# Changing a nanobody's interface with a bacterial DUF1127 protein

The target was a bacterial DUF1127 domain-containing protein, possibly just one domain of it: MHIDVLDFAPAATRPAGAFARLRAAVARRVAERREYNRVYSELLKLDRREMDELGIGPADFDAIARGTYRR

The starting binder was a nanobody (VHH): EVQLVESGGGLVQPGRSLTLSCAASGFTYSVLMQGWYRQAPGKQRELVAAILAGVPFYADSVKGRFTISRDNAKNSIYLQMNSLRPEDTALYYCARRQLVNGGTSRWYWGQGTQVTVSS

Predicted structure:
């Protein structure tokens, strides 16, 4: 009788764990998109003087909002 | 009510270093931009360094010498000023742009801390 395989299958094969990991990944992606949109909308509120002081222009906004801007 | 309090200014010789600190008190939520401005006598206030969206920005005159940093746990920002020059002499202000009730943003300013660089 080979009960060890059936009774002690690794938790990684259980659907509930995979579903929880998928939900967490989706939640993280939603949060990342929300943060990008928040930052971009604040950048759009900068006036010309503020942009000149910072040394940036509209072409830089996407990189700043993605967190990949290098000065 | 947000209040900003600067500290760390003083009289130093050229070539020396200072660290400025700015502590914020009061309710703070969704800080959009914060940094340091300076004003010398008879001159307009100018940006020195700022953090916008976690990215540091510097005036050309201070790049490579000054470093802005943030400690969110202490609700504070810092300005490390190295290789100070007489032309860095000014009143240094901490400034912050953050959201307020109703979803708009507002600028807050400290009263300033004096930095004097002289032989």
């Amino acid at each position: 009788m080979h009960i060890d395989v059936l009774d002690f299958a690794p938790a990684a094969t259980r659907p509930a764990g995979a579903f929880a990991r998928l939900r967490a990944a989706v939640a993280r992606r939603v949060a990342e998109r929300r943060e990008y949109n928040r930052v971009y909308s604040e950048l759009l509120k900068l006036d010309r003087r503020e942009m000149d002081e910072l040394g940036i222009g509209p072409a830089d906004f996407d990189a700043i909002a993605r967190g990949t801007y290098r000065r | 009510e947000v209040q900003l309090v600067e500290s760390g200014g003083g009289l130093v010789q050229p070539g020396r270093s200072l660290t400025l600190s700015c502590a914020a008190s009061g309710f703070t939520y969704s800080v959009l931009m914060q940094g340091w401005y300076r004003q010398a006598p008879g001159k307009q206030r100018e940006l020195v360094a700022a953090i916008l969206a976690g990215v540091p920005f510097y005036a050309d005159s201070v790049k490579g010498r000054f470093t802005i940093s943030r400690d969110n746990a202490k609700n504070s920002i810092y300005l490390q000023m190295n290789s100070l020059r007489p032309e860095d002499t000014a009143l240094y202000y901490c400034a912050r742009r953050q959201l307020v009730n109703g979803g708009t943003s507002r600028w807050y300013w400290g009263q300033g801390t004096q930095v004097t660089v002289s032989s």

The site combined hydrophobic and acidic side chains. Target V39, L43 and L54 lay in helices, as did E42 and E53, while I56 and Y69 lay in loops. The nanobody met the hydrophobic residues largely through CDR1 and CDR2, and its framework residues Y37 and L47 contacted target E53. Numbering is sequential along each chain and follows no antibody scheme.

All structures and outcomes here came from a prediction model, so real binding may differ. Each trial started from the best design so far, called the template.

## L to D at position 52, A to Y at position 53

Both changes fell in CDR2, where L52 rested against target L43 and A53 against target V39. The pair was predicted to impair binding.

The variant could not be placed reliably on the target. Burying a carboxylate in a hydrophobic patch is costly, which may explain the result, although the much larger tyrosine could also have interfered.

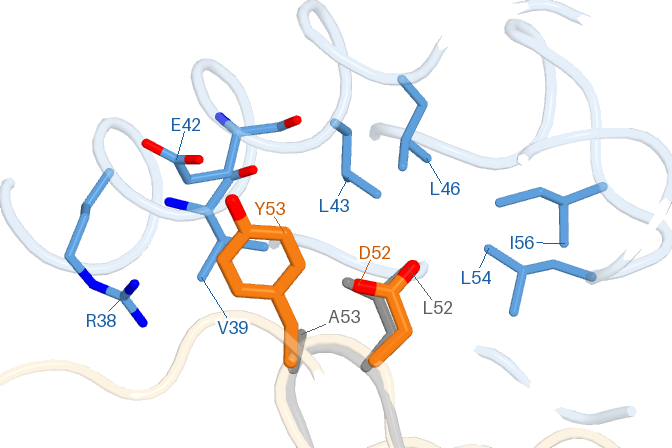
L to D at position 52 and A to Y at position 53, overlaid on the template's pose near target V39 and L43, with old side chains gray, new ones orange and target residues blue. Dashes in these pictures mark polar contacts in a single prediction; the description keeps to bonds found in a majority of the models.

## M to L at position 33, V to Y at position 55

M33 in CDR1 lay against target L54, while V55 in CDR2 only grazed target Y69. These changes were predicted to improve binding, and both entered the template.

Y55 packed against target I64, G67 and Y69 and hydrogen bonded to the backbone of G67, T68 and Y69. L33 only brushed target L46. Binder R97 and G103 also gained contacts with target K45, while A53 loosened from target V39. Tyrosine's combination of a broad ring and a hydroxyl probably suited the target loop, though its contribution was not isolated.

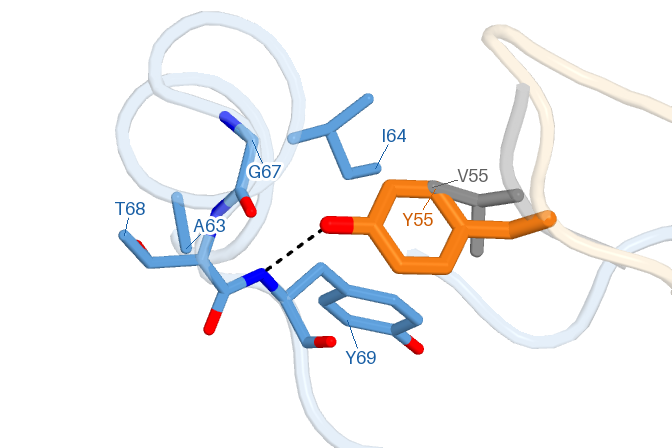
V to Y at position 55, beside target I64, G67, T68 and Y69.

## L to F at position 33, S to Y at position 105

L33 made slight contact with target L46, and S105 in CDR3 hydrogen bonded to target E42. Putting aromatic rings at both positions was predicted to impair binding severely.

No dependable binding arrangement emerged. Either ring may have been too bulky, and the serine's hydrogen bond was probably sacrificed.

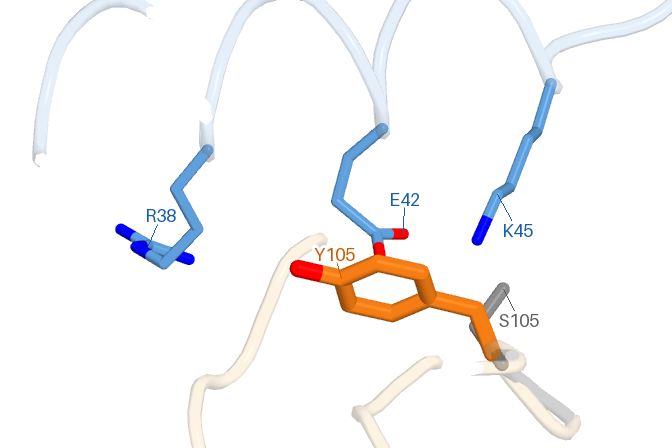
S to Y at position 105, overlaid on the template's pose near target R38, E42 and K45.

## Y to E at position 55, R to K at position 97

Y55 held the target loop around G67 to Y69. R97 in CDR3 formed a salt bridge with target E42, and both packed against target K45 and bonded to its backbone. Predicted binding was about unchanged, so the template stayed.

E55 kept only a glancing contact with target Y69, whereas K97 packed against target E50 and formed a salt bridge with it. A gain at one position may have offset a loss at the other.

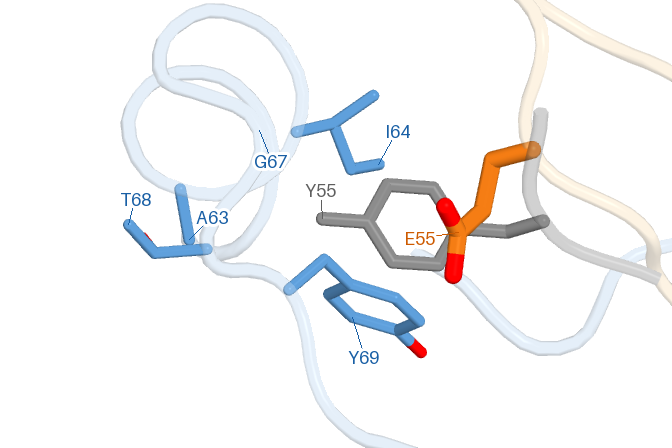
Y to E at position 55, with target I64 and G67 to Y69.

## A to T at position 53, F to W at position 57

In CDR2, A53 lightly touched target V39 and I64, and F57 nestled among target L54, I56 and Y69. Enlarging both was predicted to impair binding greatly.

The modelled complex was too uncertain to assign contacts. The phenylalanine's niche may not have fitted an indole, or the branched threonine may have crowded its neighbours.

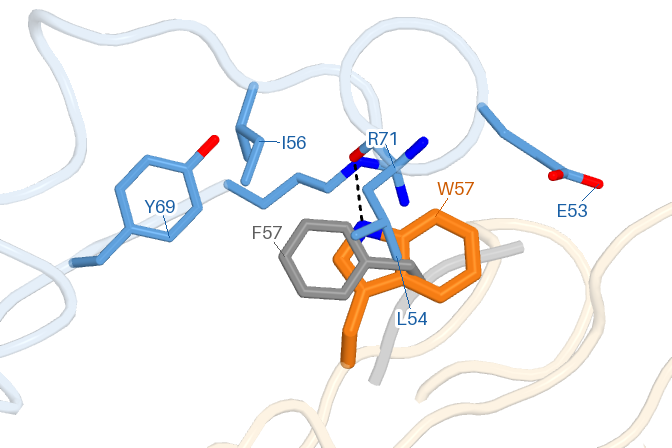
F to W at position 57, among target L54, I56 and Y69.

## L to K at position 32, A to K at position 50

L32 in CDR1 leaned on target V39 and E42, while A50 in CDR2 just reached target L54. The two lysines were predicted to impair binding sharply.

No trustworthy pose resulted. Despite the acidic residues nearby, these positions faced at least partly hydrophobic surface, where a lysine may have lost water without finding a charge partner.

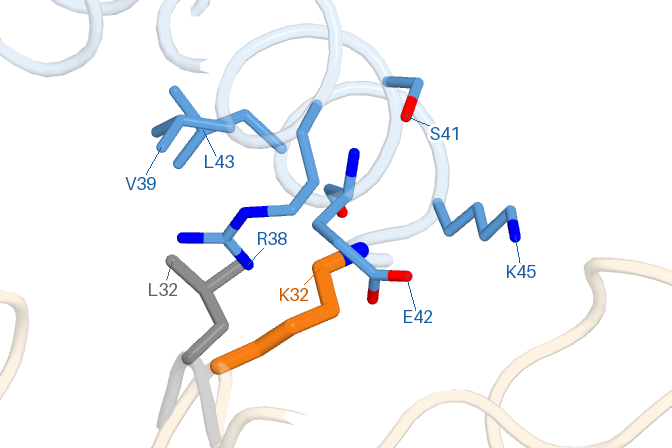
L to K at position 32, superimposed on the template's pose near target V39 and E42.

## R to S at position 97, T to W at position 104

Within CDR3, R97 engaged target E42 and K45, and T104 skimmed target K45. The prediction was for strongly impaired binding.

The binder's placement was uncertain. Serine has neither arginine's reach nor its charge, so a lost salt bridge is one plausible cause, and the tryptophan's bulk is another.

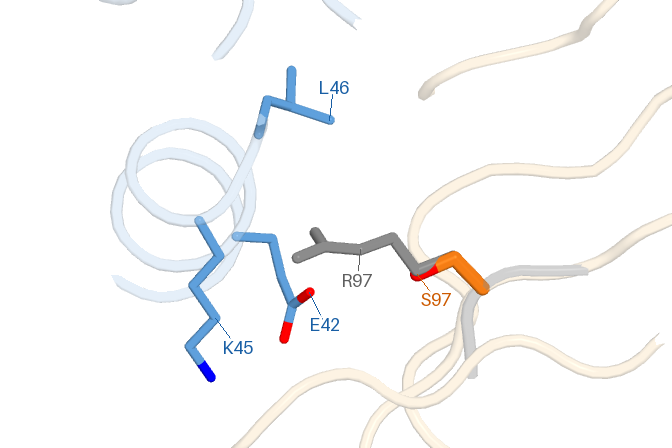
R to S at position 97, laid onto the template's pose beside target E42, K45 and L46.

## L to I at position 33, L to P at position 52

L33 sat at the edge of target L46, and L52 packed against target L43. Together the replacements were predicted to impair binding badly.

There were no reliable contacts to interpret. Proline restricts the backbone and removes an amide hydrogen, so it may have distorted CDR2, though isoleucine's different branching could also have mattered.

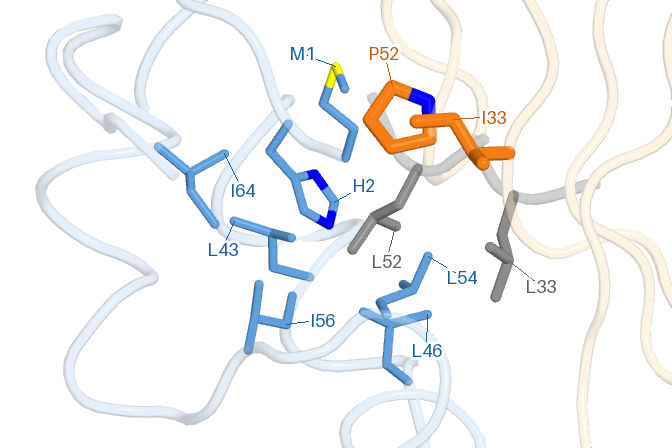
L to P at position 52 and L to I at position 33, near target L43, L46 and L54.

## Y to K at position 55, R to Q at position 97

Y55 supplied packing and hydrogen bonds around target G67 to Y69, and R97 paired with target E42. This combination was predicted to impair binding by a wide margin.

The model found no convincing pose. The variant with E55 and K97 had held level, but this one gave up both the ring and the positive charge at 97, perhaps leaving nothing to compensate.

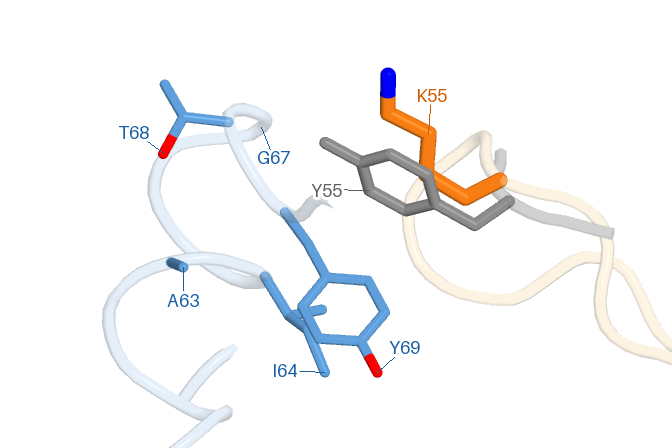
Y to K at position 55, alongside target I64, G67 and Y69.

## Y to S at position 55, W to T at position 107

Y55 covered target I64, G67 and Y69, while W107 in CDR3 packed against target E50 and hydrogen bonded to it. Binding was predicted to be heavily impaired.

The geometry was left unresolved. Serine and threonine can form hydrogen bonds, but they probably could not replace the reach and surface of two aromatic residues.

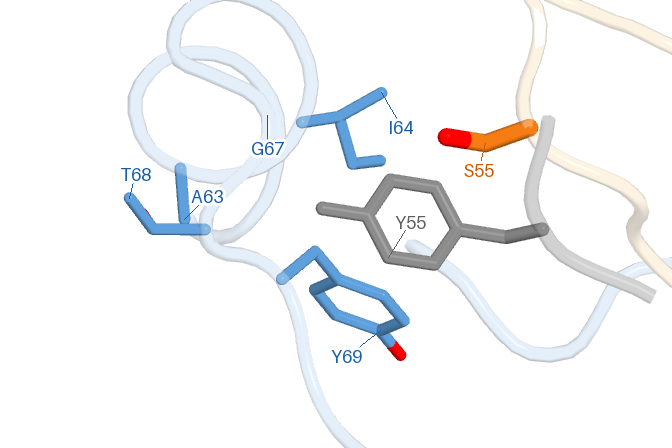
Y to S at position 55, facing target G67, T68 and Y69.

## S to G at position 30, L to A at position 32

In CDR1, S30 grazed target R38 and L32 contacted target V39 and E42. Trimming both was predicted to impair binding.

G30 still brushed target R38, and A32 still packed against target E42, but no longer against V39. That lost hydrophobic contact may account for the decline, possibly with added flexibility from glycine.

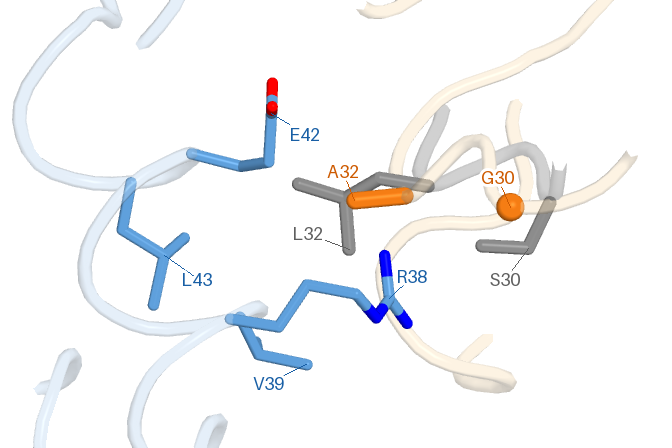
L to A at position 32 and S to G at position 30, near target R38, V39 and E42.

## Y to V at position 55, P to A at position 56

Y55 bonded to the backbone of target G67 to Y69, whereas its neighbour P56 had no consistent target contact. Restoring the original valine while replacing the proline was predicted to impair binding.

V55 scarcely reached target Y69, and A56 made no lasting contact. Binder L47 and A53 gained packing on target L54 and V39 respectively, but binder K63 came near the like-charged target R71. The result supports a role for the tyrosine, although removing proline may also have loosened CDR2.

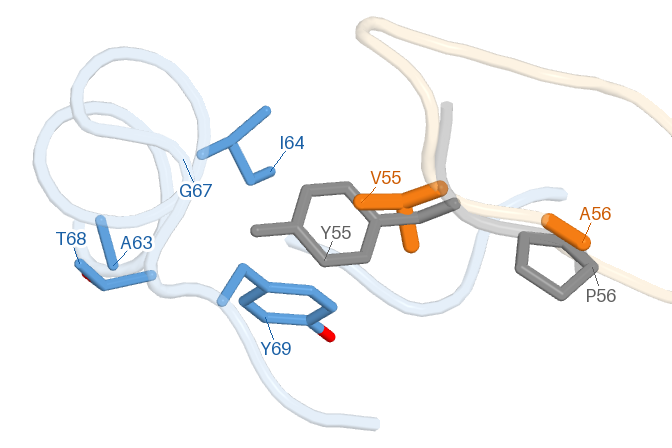
Y to V at position 55 and P to A at position 56, with target I64 and Y69.

## F to L at position 57, G to Q at position 103

F57 sat against target L54, I56 and Y69, and the backbone of G103 in CDR3 hydrogen bonded to target K45. The model predicted impaired binding.

It gave no secure placement for the variant. Leucine may have filled the hydrophobic niche less fully than a ring, or glutamine may have altered the CDR3 backbone.

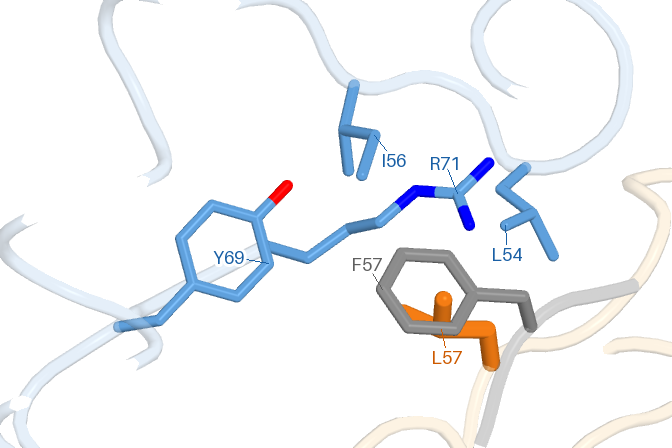
F to L at position 57, beside target L54, I56 and Y69.

## L to A at position 32, Y to S at position 55

L32 met the target helix at V39 and E42, and Y55 met the target loop around Y69. Shrinking both was predicted to impair binding drastically.

No credible pose was obtained. The earlier A32 variant kept Y55 and suffered less, which suggests that weakening two separate contact patches was especially costly.

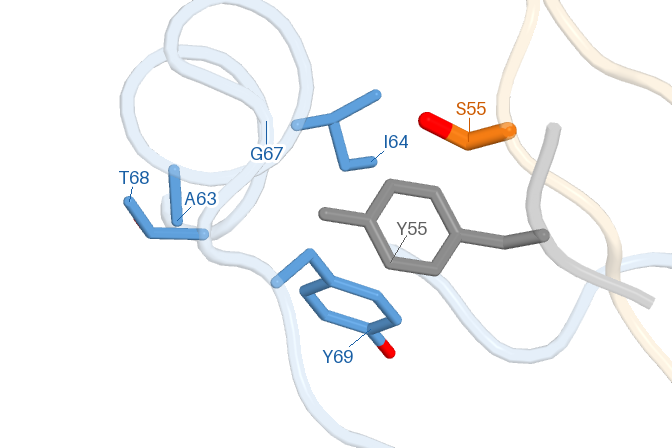
Y to S at position 55, near target I64, G67 and Y69.

## L to F at position 32, W to Q at position 107

L32 packed against target V39 and E42, and W107 against target E50. These changes were predicted to impair binding.

F32 reached target E42, L43 and L46, but Q107 had no stable partner, and binder R97 stopped packing against target K45. The CDR3 losses may have outweighed anything the phenylalanine added.

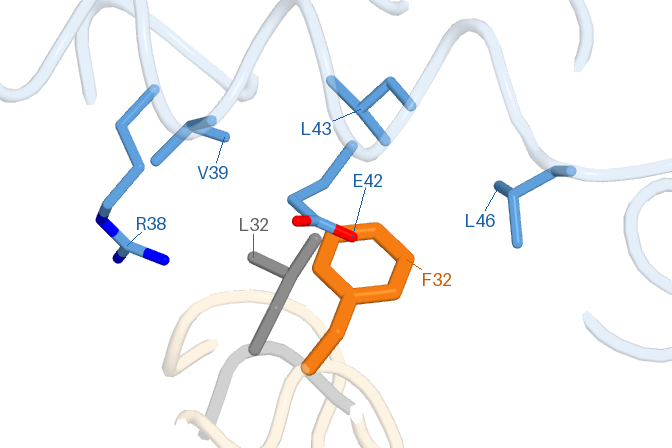
L to F at position 32, with target V39, E42, L43 and L46.

## Y to Q at position 55, S to A at position 105

Both old residues made hydrogen bonds, Y55 to the backbone of target G67 to Y69 and S105 to target E42. Replacing them was predicted to impair binding.

The new contacts could not be established. Flexible glutamine probably packed less well than a flat ring, and alanine lacked the serine's hydroxyl.

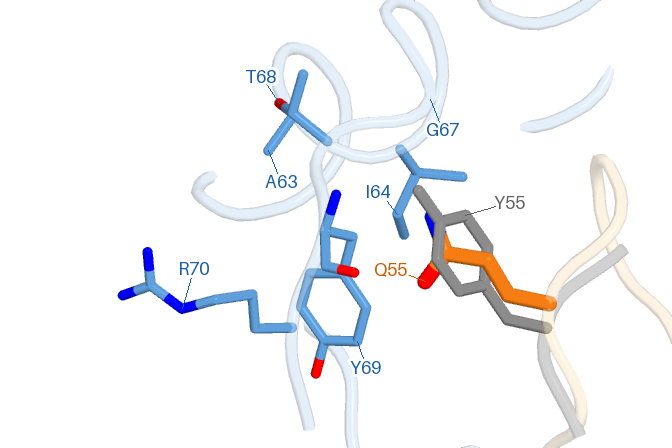
Y to Q at position 55, next to target G67, T68 and Y69.

## A to Y at position 50, R to L at position 97

A50 lay just within reach of target L54, and R97 contacted target E42 and K45. A large impairment of binding was predicted.

The pose was unreliable. Leucine cannot form a salt bridge, and tyrosine may have overfilled the space at position 50, as lysine might have done earlier.

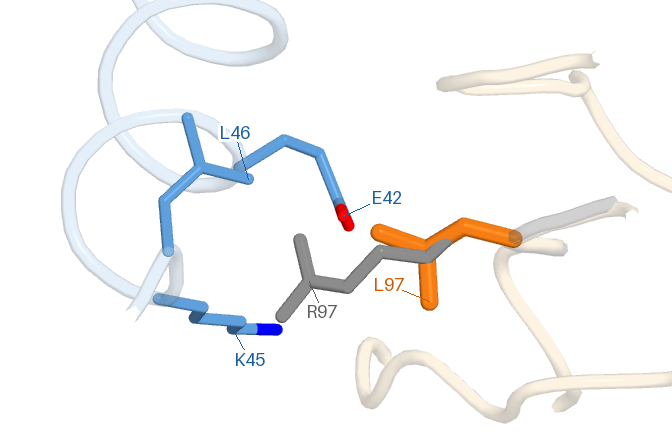
R to L at position 97, overlaid on the template's pose by target E42, K45 and L46.

## L to V at position 52, G to R at position 103

L52 rested on target L43, and G103 bonded through its backbone to target K45. Predicted binding remained much the same, and neither change was kept.

The binder shifted, bringing V52 against target L46 and L54 and leaving R103 without a steady partner. Framework Y37 and L47 gained packing on target E53 and L54 respectively, and the A53 backbone bonded to target R38. In exchange, L32, Y55 and R97 lost interactions with target E42, T68 and K45 respectively. The gains and losses apparently balanced.

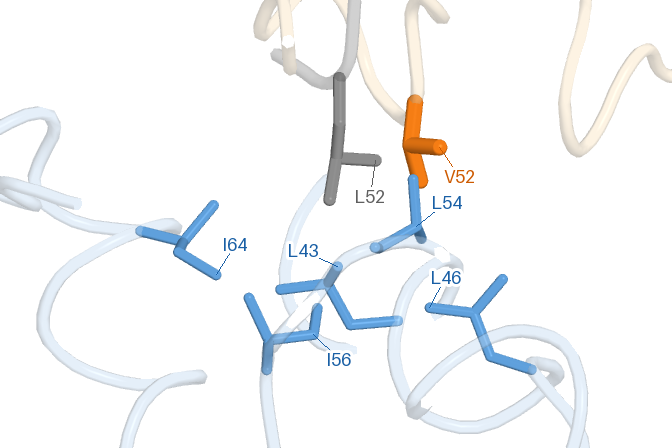
L to V at position 52, among target L43, L46 and L54.

## L to I at position 32, R to K at position 97

L32 lay against target V39 and E42, while R97 formed its salt bridge with target E42 and contacted K45. These two conservative changes were predicted to improve binding greatly, and both were carried forward.

I32 packed against target E42 and K45. K97 kept the hydrogen bond to the target K45 backbone but now packed against target E50 and formed its salt bridge there. Binder L52 also gained target L46, and L99 gained target K45. Lysine paired with E50 in both trials that included it, suggesting a good geometric fit, but neither change was tested alone.

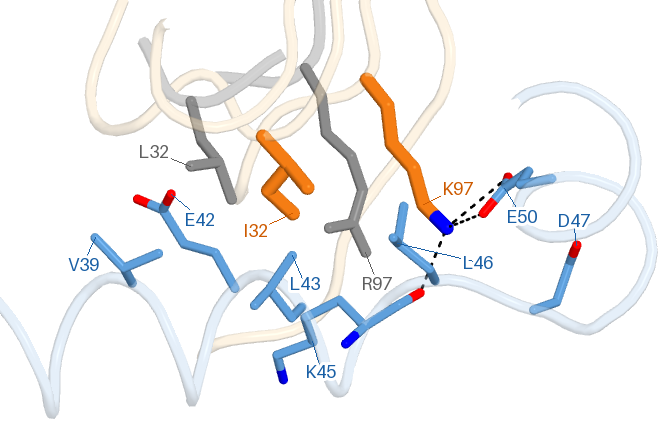
R to K at position 97 and L to I at position 32, with target E42, K45 and E50.

## The resulting design

The best design overall was: EVQLVESGGGLVQPGRSLTLSCAASGFTYSVILQGWYRQAPGKQRELVAAILAGYPFYADSVKGRFTISRDNAKNSIYLQMNSLRPEDTALYYCARKQLVNGGTSRWYWGQGTQVTVSS

It carried I32, L33, Y55 and K97 and was predicted to bind far better than the start, with moderate confidence in the modelled interface.

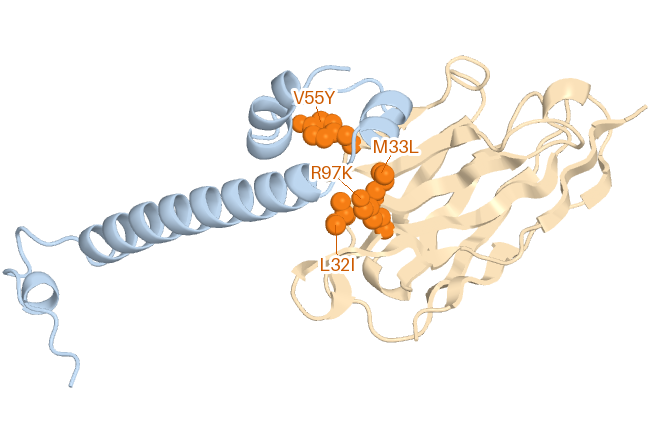
The whole final complex, with the target pale blue, the binder pale orange and side chains that differ from the start as orange spheres.

## What this target wants from a binder

The predictions favored hydrophobic cover for target L43, L46, L54 and I56, provided by binder L33, L52 and F57. Beside this patch, they favored tyrosine at position 55, which could both pack against the target's G67 to Y69 loop and bond to its backbone.

Along the target's charged surface, the preferred combination was isoleucine at position 32, against target E42 and K45, with lysine at position 97, paired with target E50. Binder W107 also held E50, L99 and G103 contacted target K45, and S30 and Y37 hydrogen bonded to target E42 and E53 respectively.

The predictions disfavored variants with charges at positions 32, 50 or 52, proline at 52, an uncharged residue at 97, or smaller residues at 57 or 107. Added bulk at 33, 50, 53, 57, 104 or 105 also accompanied losses, and no variant that replaced Y55 improved on its template. Because every trial changed two residues, these preferences are inferences from pairs.